Client: The target is a crossover junction endodeoxyribonuclease: MKRTLCFSGLPWPGVQLSQNGRSHWAKKAALTKNARKAAAYLCRSALDGPLPVLKAGTKLNVRLIVLPPDNRRRDESNMIERCKAYYDGIADALELDDCLFHHREQIWLEPKKPGNICIEIDWEEEE

The starting binder is an antibody Fv: VH: EVQLVQSGAEVKKPGESLKISCKGSGYDFTYSFIGWVRQMPGKGLEWMGIIYPSTSDIRYSPSFQGQVTISADKSITTAYLQWSSLKASDTAMYYCARFDLFTEDDQPLLWGQGTLVTVSS VL: DIVMTQTPLSSPVTLGQPASISCRSSQSLDKRFNKWFFSWLQQRPGQPPRLLIYEVSNRASGVPDRFSGSGAGTDFTLKISRVEAEDVGVYYCMQLLYRPWTFGGGTKVEIK

A model of the two together, with the target as the first chain:
Amino acid sequence: MKRTLCFSGLPWPGVQLSQNGRSHWAKKAALTKNARKAAAYLCRSALDGPLPVLKAGTKLNVRLIVLPPDNRRRDESNMIERCKAYYDGIADALELDDCLFHHREQIWLEPKKPGNICIEIDWEEEE
Amino acid sequence: EVQLVQSGAEVKKPGESLKISCKGSGYDFTYSFIGWVRQMPGKGLEWMGIIYPSTSDIRYSPSFQGQVTISADKSITTAYLQWSSLKASDTAMYYCARFDLFTEDDQPLLWGQGTLVTVSS
Amino acid sequence: DIVMTQTPLSSPVTLGQPASISCRSSQSLDKRFNKWFFSWLQQRPGQPPRLLIYEVSNRASGVPDRFSGSGAGTDFTLKISRVEAEDVGVYYCMQLLYRPWTFGGGTKVEIK
């Protein structure tokens, strides 16, 4: 049986990087950790009910729904890389240590500042 | 400086409506959760619900589902808690709290000063 | 529902002596994600709550180092190494992960 989960409200990747003039690498590491925690929390909040029981090696299909901040051209593989902390957060929320993300074709919406990411996840579940 | 400023104390009669506010400043309101907490006289703390302004997603604690309305207005960085018909049992202190997951600081959970609501016949 | 059980309910303490407050969750918080949303609050008389400890053991801004948090699994502890007069108040543990979100019942620290 196919299960689907969708959540939104993730900031454009990297939006928090330049708030106070902090060191780039220390600031980037801290912001990556916070992005992971936020994605985990939003993902878990979209689960209205008990955590599904998923086996190790469960294949998670992921679709990025991208609301870009502007009309700049961007490629899909770069967007996947920019959202890595978000995928790590999904794994945390589902309590999976060794899951494989299979990336579906992205959906790109009309630009709107400051940009936003929505993530759709689907997987096969027994019964 | 990061602040949460709540609207002033209210004295109401049963059956009246009420909307109290929590204005945030000094941080990114859009990507911080705002929660509402009730403290009945002489009692502990109870989560009422949380709103995420980025999506306007609202989640209520089961005890408060259908009892209050939580909302936010991003344009003025303000969250609201609203009753359509107050009861005497709504007499309590109400706090808003900002839960910030995106900034690196030593204060991920900041509290407003509270709004005392008194409902008496 | 995740029940957060605090002991003791009241902790009268002599000035300068240690205090220890326990919080037990009805479900384990041992995975790294779950720990992120466990905190301790302090509420002094007549004041709003304030964040004391977040992520089990991190002191919030402005919190003296006499406060420390620890724990794993279902058992968490807040310690005050030397109680001062300003530490009088009620202390709450809380979790903001599993719905409904819950607080412990509170522990009153007072000077005897």

What does the site look like?

Consultant: It centres on a helical stretch carrying R36, K37, A38, Y41, L42 and S45, flanked by a loop with G9 and P11 and by the acidic D92 and E95. Target residues have no prefix, while H: and L: mark the binder's heavy and light chains, each numbered sequentially. Every structure and outcome here is computed, with nothing measured. Each design is compared with the reference, the best design so far, which is initially the starting Fv.

Client: What does H:S54R do in CDR-H2?

Consultant: It is predicted to be tolerated, and the reference stays. Serine packs against G9 and hydrogen-bonds to its backbone. Arginine keeps the packing but bonds to the G115 backbone instead, while the contacts of H:T55 with S8 and L:R99 with S45 disappear. The longer reach brings no net gain.

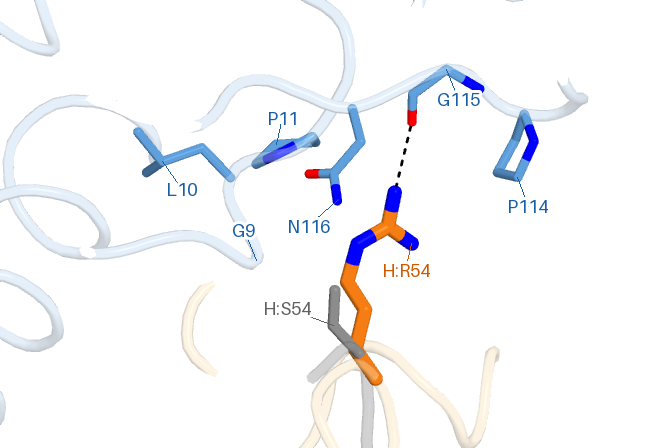
H:S54R near G9, P11 and G115, with the old side chain gray, the new one orange and target residues blue. Dashes in these pictures mark polar contacts in a single prediction; some don't hold up in repeat predictions, and the text doesn't count them.

Client: And L:L96M in CDR-L3?

Consultant: The predicted effect is neutral, so leucine stays. Both residues hydrogen-bond to Y41 through their backbone, which may explain why exchanging these hydrophobic side chains matters little. Elsewhere, H:S54 stops packing against G9.

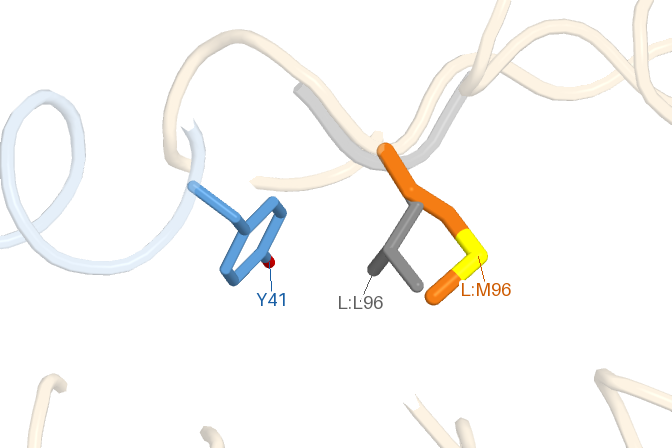
L:L96M beside target residue Y41.

Client: How does L:W36N in CDR-L1 fare?

Consultant: It is predicted to destabilize the complex severely. Tryptophan lies against R36 and K37, whose long, positively charged side chains suit a broad aromatic ring. Asparagine probably cannot replace that surface, but the variant has no reliable placement on the target, so its contacts are unknown.

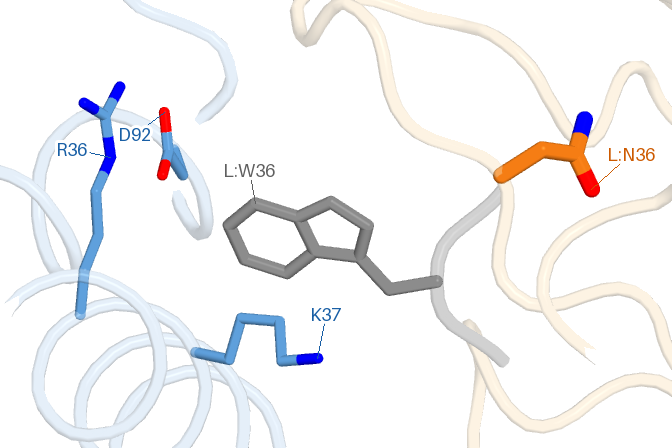
L:W36N overlaid on the reference pose, near R36, K37 and D92.

Client: What about L:F33N in the same loop?

Consultant: The predicted effect is strongly negative. Phenylalanine sits against A40, Y41, R44 and D92, bridging the central helix and the acidic patch. A small amide is presumably a poor filler for that space, though the new pose is too uncertain to interpret.

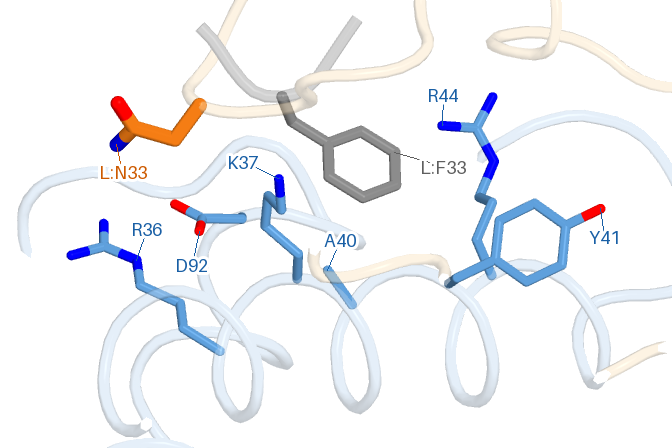
L:F33N overlaid on the reference pose, near A40, Y41, R44 and D92.

Client: What happens with L:P100R in CDR-L3?

Consultant: The modelled interface improves, and this design becomes the reference. Proline has no consistent target contact, and arginine only grazes Y41. Its neighbour L:R99, however, gains packing and a backbone hydrogen bond with Y41, while L:W101 loses its bond to Y41 and H:S54 its packing against G9. The benefit may be indirect, with removal of the proline letting the loop settle differently.

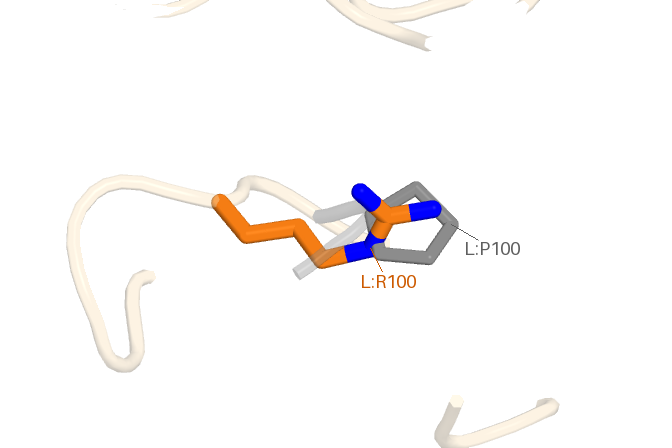
L:P100R, with the previous binder overlaid on the new pose.

Client: And L:K31S in CDR-L1?

Consultant: It is predicted to improve binding and joins L:P100R in the reference. Lysine forms a salt bridge with E95; serine stays against E95 and hydrogen-bonds to it. Meanwhile L:Y98 leaves R44, packs against Y41 and S45, and makes a backbone hydrogen bond to Y41, as L:R99 gives up its Y41 contacts. A short polar residue may let the light chain seat better, even at the cost of a charge pair.

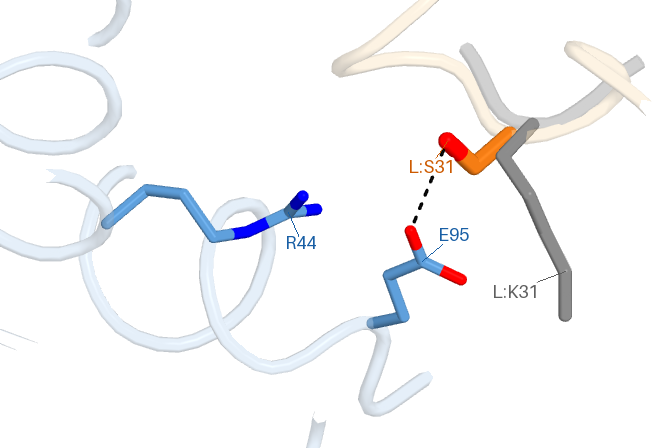
L:K31S with target residues R44 and E95.

Client: What does H:Y52E do in CDR-H2?

Consultant: The modelled interface deteriorates sharply. Tyrosine rests against G9 and L42 and hydrogen-bonds to the G9 backbone, whereas glutamate hardly reaches either. The neighbouring H:S54 bond to G9 and H:T55 contact with S8 also go, as does H:L101 packing against K37. New light-chain contacts with K37 and R44 do not compensate, suggesting that the ring anchors CDR-H2.

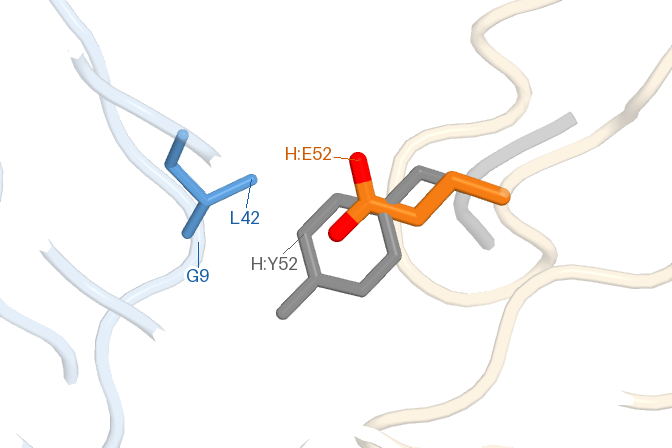
H:Y52E with target residues G9 and L42.

Client: How about H:F102Q in CDR-H3?

Consultant: Predicted binding is essentially unchanged, so the reference keeps phenylalanine. The ring contacts P11 and A38, and the residue's backbone hydrogen-bonds to N34. Glutamine loses A38 but preserves the other two contacts, apparently being long enough to stand in for the ring.

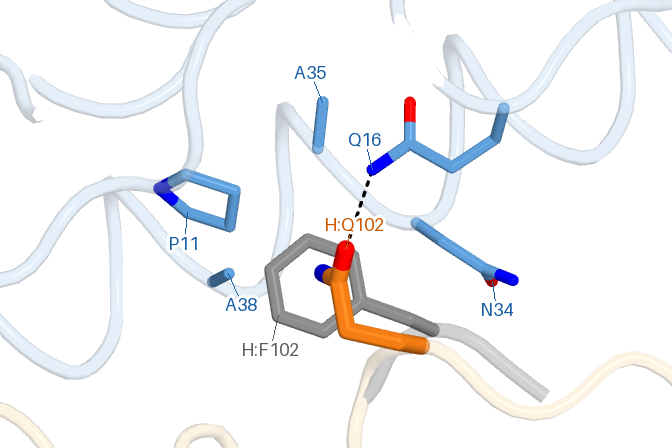
H:F102Q near P11, N34 and A38.

Client: And H:R59H in CDR-H2?

Consultant: It is predicted to be tolerated, but is not carried forward. In the reference, arginine hydrogen-bonds to the S45 backbone, while histidine makes no lasting contact with the target. That bond therefore seems dispensable.

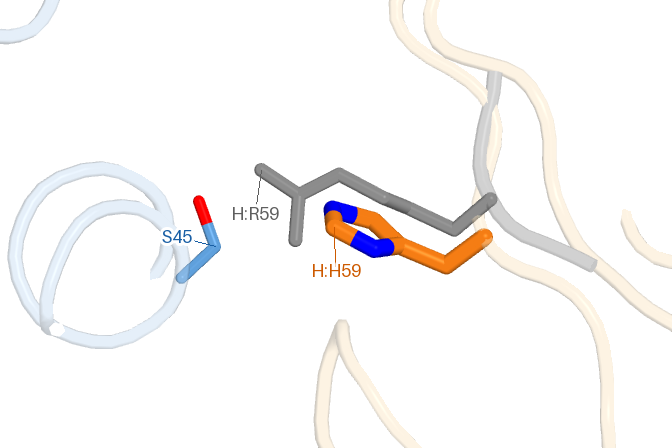
H:R59H beside target residue S45.

Client: What comes of L:F37D in CDR-L1?

Consultant: It is predicted to impair binding. Phenylalanine packs against Y41, which aspartate merely brushes. H:S54 also loses its bond to G9, although H:Y31 gains a bond to N116 and L:R32 gains contacts with D92 and the target's L96. The likely cost is replacing an aromatic partner of Y41 with a short, charged group that prefers water.

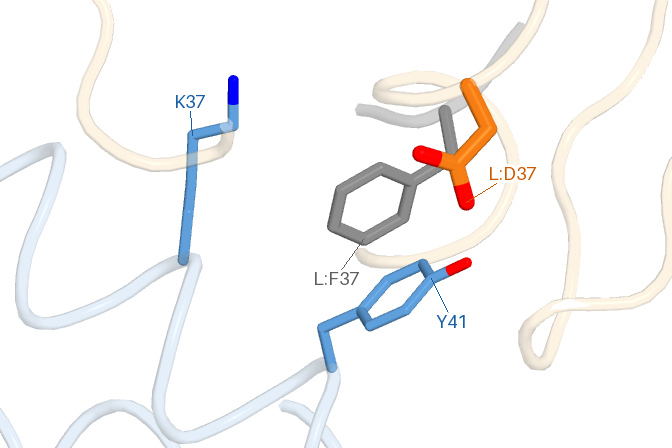
L:F37D with target residues K37 and Y41.

Client: What about L:W36L?

Consultant: The predicted effect is negative. In this reference, tryptophan spans R36, K37, A40 and D92, but leucine only skims K37. The salt bridge from L:E55 to K33 is lost too, and added L:R32 contacts around D92 do not make up the difference. Hydrophobicity alone appears insufficient without the ring's breadth.

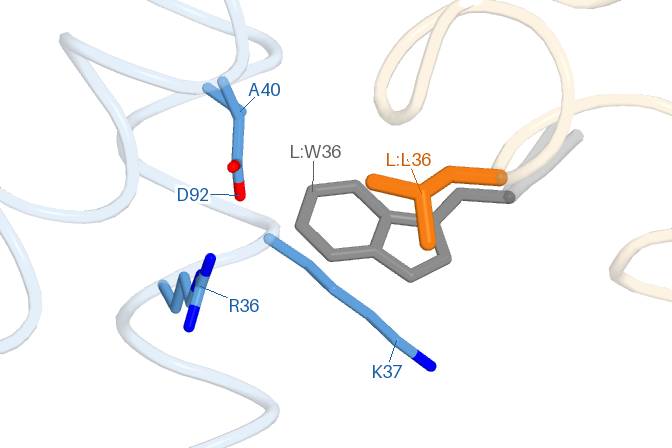
L:W36L near R36, K37, A40 and D92.

Client: How does H:F102T compare with the reference?

Consultant: It is predicted to destabilize the complex. Threonine retains the backbone bond to N34 but loses both P11 and A38. The H:R59 bond to S45 and L:W36 packing against R36 also vanish. Unlike glutamine, this branched side chain seems too short to reach P11.

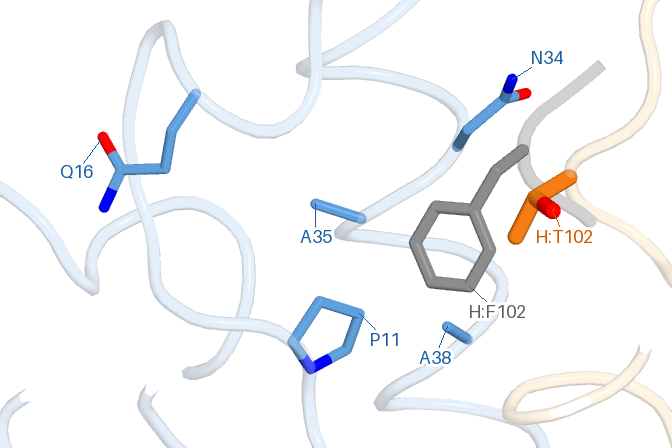
H:F102T near P11, N34 and A38.

Client: And H:F102N?

Consultant: It is predicted to be damaging. Asparagine packs against N34 and hydrogen-bonds to it, but gives up the ring's contacts with P11 and A38. It carries the same amide as glutamine on a chain one carbon shorter, so the comparison points to reach toward P11 as the feature that matters.

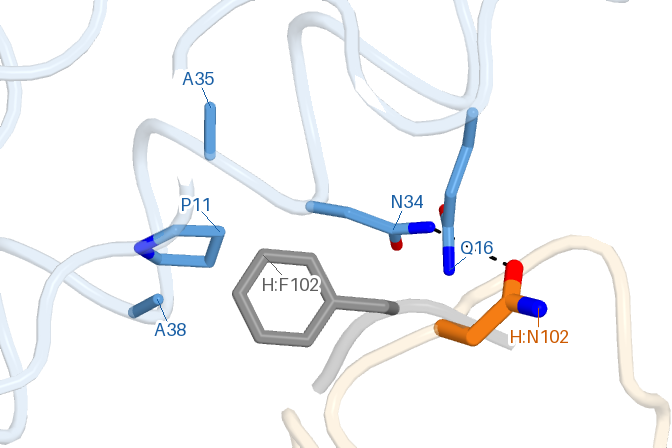
H:F102N with target residues P11, N34 and A38.

Client: What does L:F33S do?

Consultant: The modelled interface deteriorates. Serine contacts D92 and hydrogen-bonds to its backbone, and L:R32 gains a bond to the backbone of the target's L96. However, the ring's packing against A40, Y41 and R44 is gone. As with asparagine here, a small polar residue seems unable to replace that coverage of the helix.

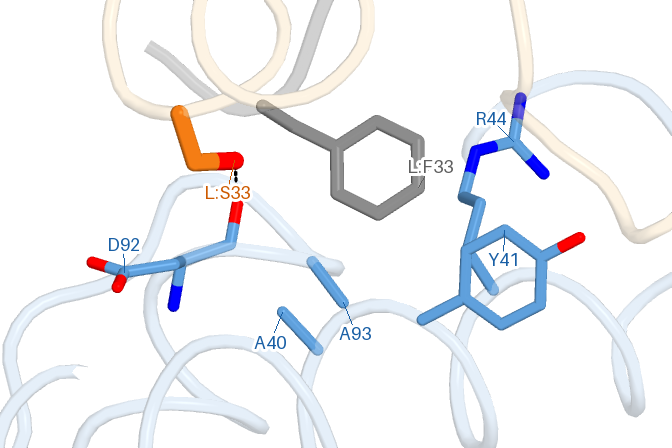
L:F33S near A40, Y41, R44 and D92.

Client: What about L:L96P in CDR-L3?

Consultant: It is predicted to stabilize the complex and enters the reference alongside L:K31S/P100R. Proline makes the same backbone hydrogen bond to Y41 as leucine, so the contacts do not explain the gain. Its ring might hold the loop in a suitable shape, which flexible methionine would not do, although that substitution belongs to an earlier reference.

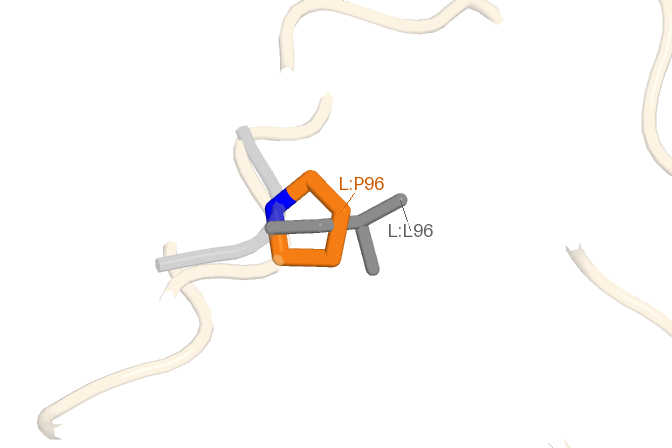
Close-up of the L:L96P substitution.

Client: How does H:Y31D in CDR-H1 fare?

Consultant: It is predicted to impair binding greatly. Tyrosine lies against P11, a typical pairing of an aromatic ring with proline, and aspartate scarcely touches it. Also lost are the H:S54 bond to G9, L:Y98 packing against L42 and the L:R99 bond to S45. This ring may therefore help position both chains.

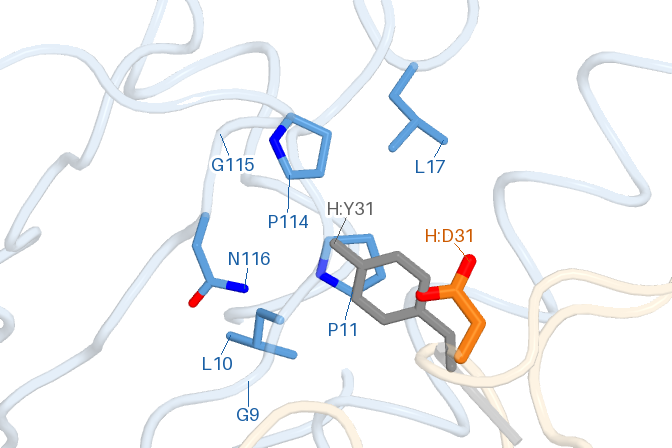
H:Y31D near G9, P11 and N116.

Client: And L:W36S?

Consultant: It is predicted to be highly damaging. Tryptophan's contacts with R36, K37, A40 and D92 all disappear, and serine forms no stable ones. L:R32 again picks up contacts around D92 without rescuing the design. Leucine's milder penalty suggests that nonpolar bulk recovers part of what serine and asparagine lose.

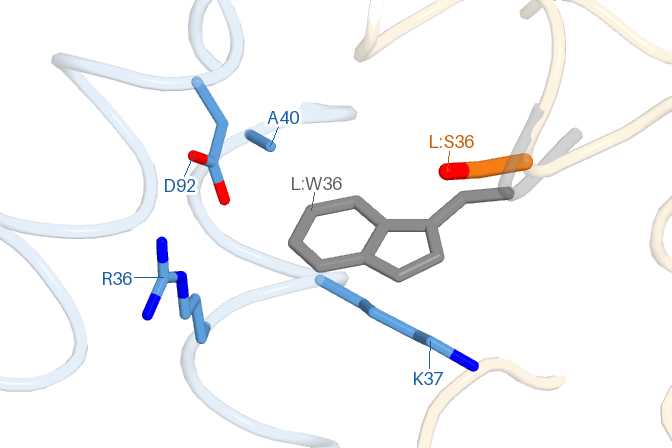
L:W36S near R36, K37, A40 and D92.

Client: Which design ranks highest overall?

Consultant: The one carrying L:K31S/L96P/P100R, which has a confidently modelled interface and is predicted to bind far better than the start: VH: EVQLVQSGAEVKKPGESLKISCKGSGYDFTYSFIGWVRQMPGKGLEWMGIIYPSTSDIRYSPSFQGQVTISADKSITTAYLQWSSLKASDTAMYYCARFDLFTEDDQPLLWGQGTLVTVSS VL: DIVMTQTPLSSPVTLGQPASISCRSSQSLDSRFNKWFFSWLQQRPGQPPRLLIYEVSNRASGVPDRFSGSGAGTDFTLKISRVEAEDVGVYYCMQPLYRRWTFGGGTKVEIK

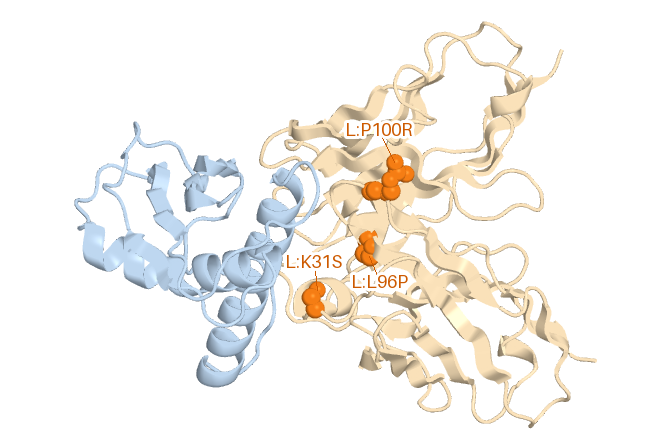
The whole final complex, with the target pale blue, the binder pale orange and the side chains of L:K31S/L96P/P100R as orange spheres.

Client: So what does this target want from a binder?

Consultant: The predictions favor aromatic coverage of two areas. On the central helix, L:W36 lies across R36 and K37, while L:F33 and L:F37 meet Y41. At the target's loop, H:Y31 covers P11, and H:Y52 links G9 to L42. H:102 appears to need enough length to reach P11, which phenylalanine and glutamine both supply.

Around those anchors, the predictions favor a small hydrogen-bonding serine at L:31 facing E95, proline at L:96 and arginine over proline at L:100, the latter two possibly acting through loop shape. H:54 and H:59 each tolerate the one alternative examined.

They argue against shortening H:102 or trading the anchoring rings for smaller, polar or acidic side chains. Although the site has several basic residues, all three acidic replacements of rings are predicted to weaken binding, and new hydrogen bonds nearby do not repay the lost packing.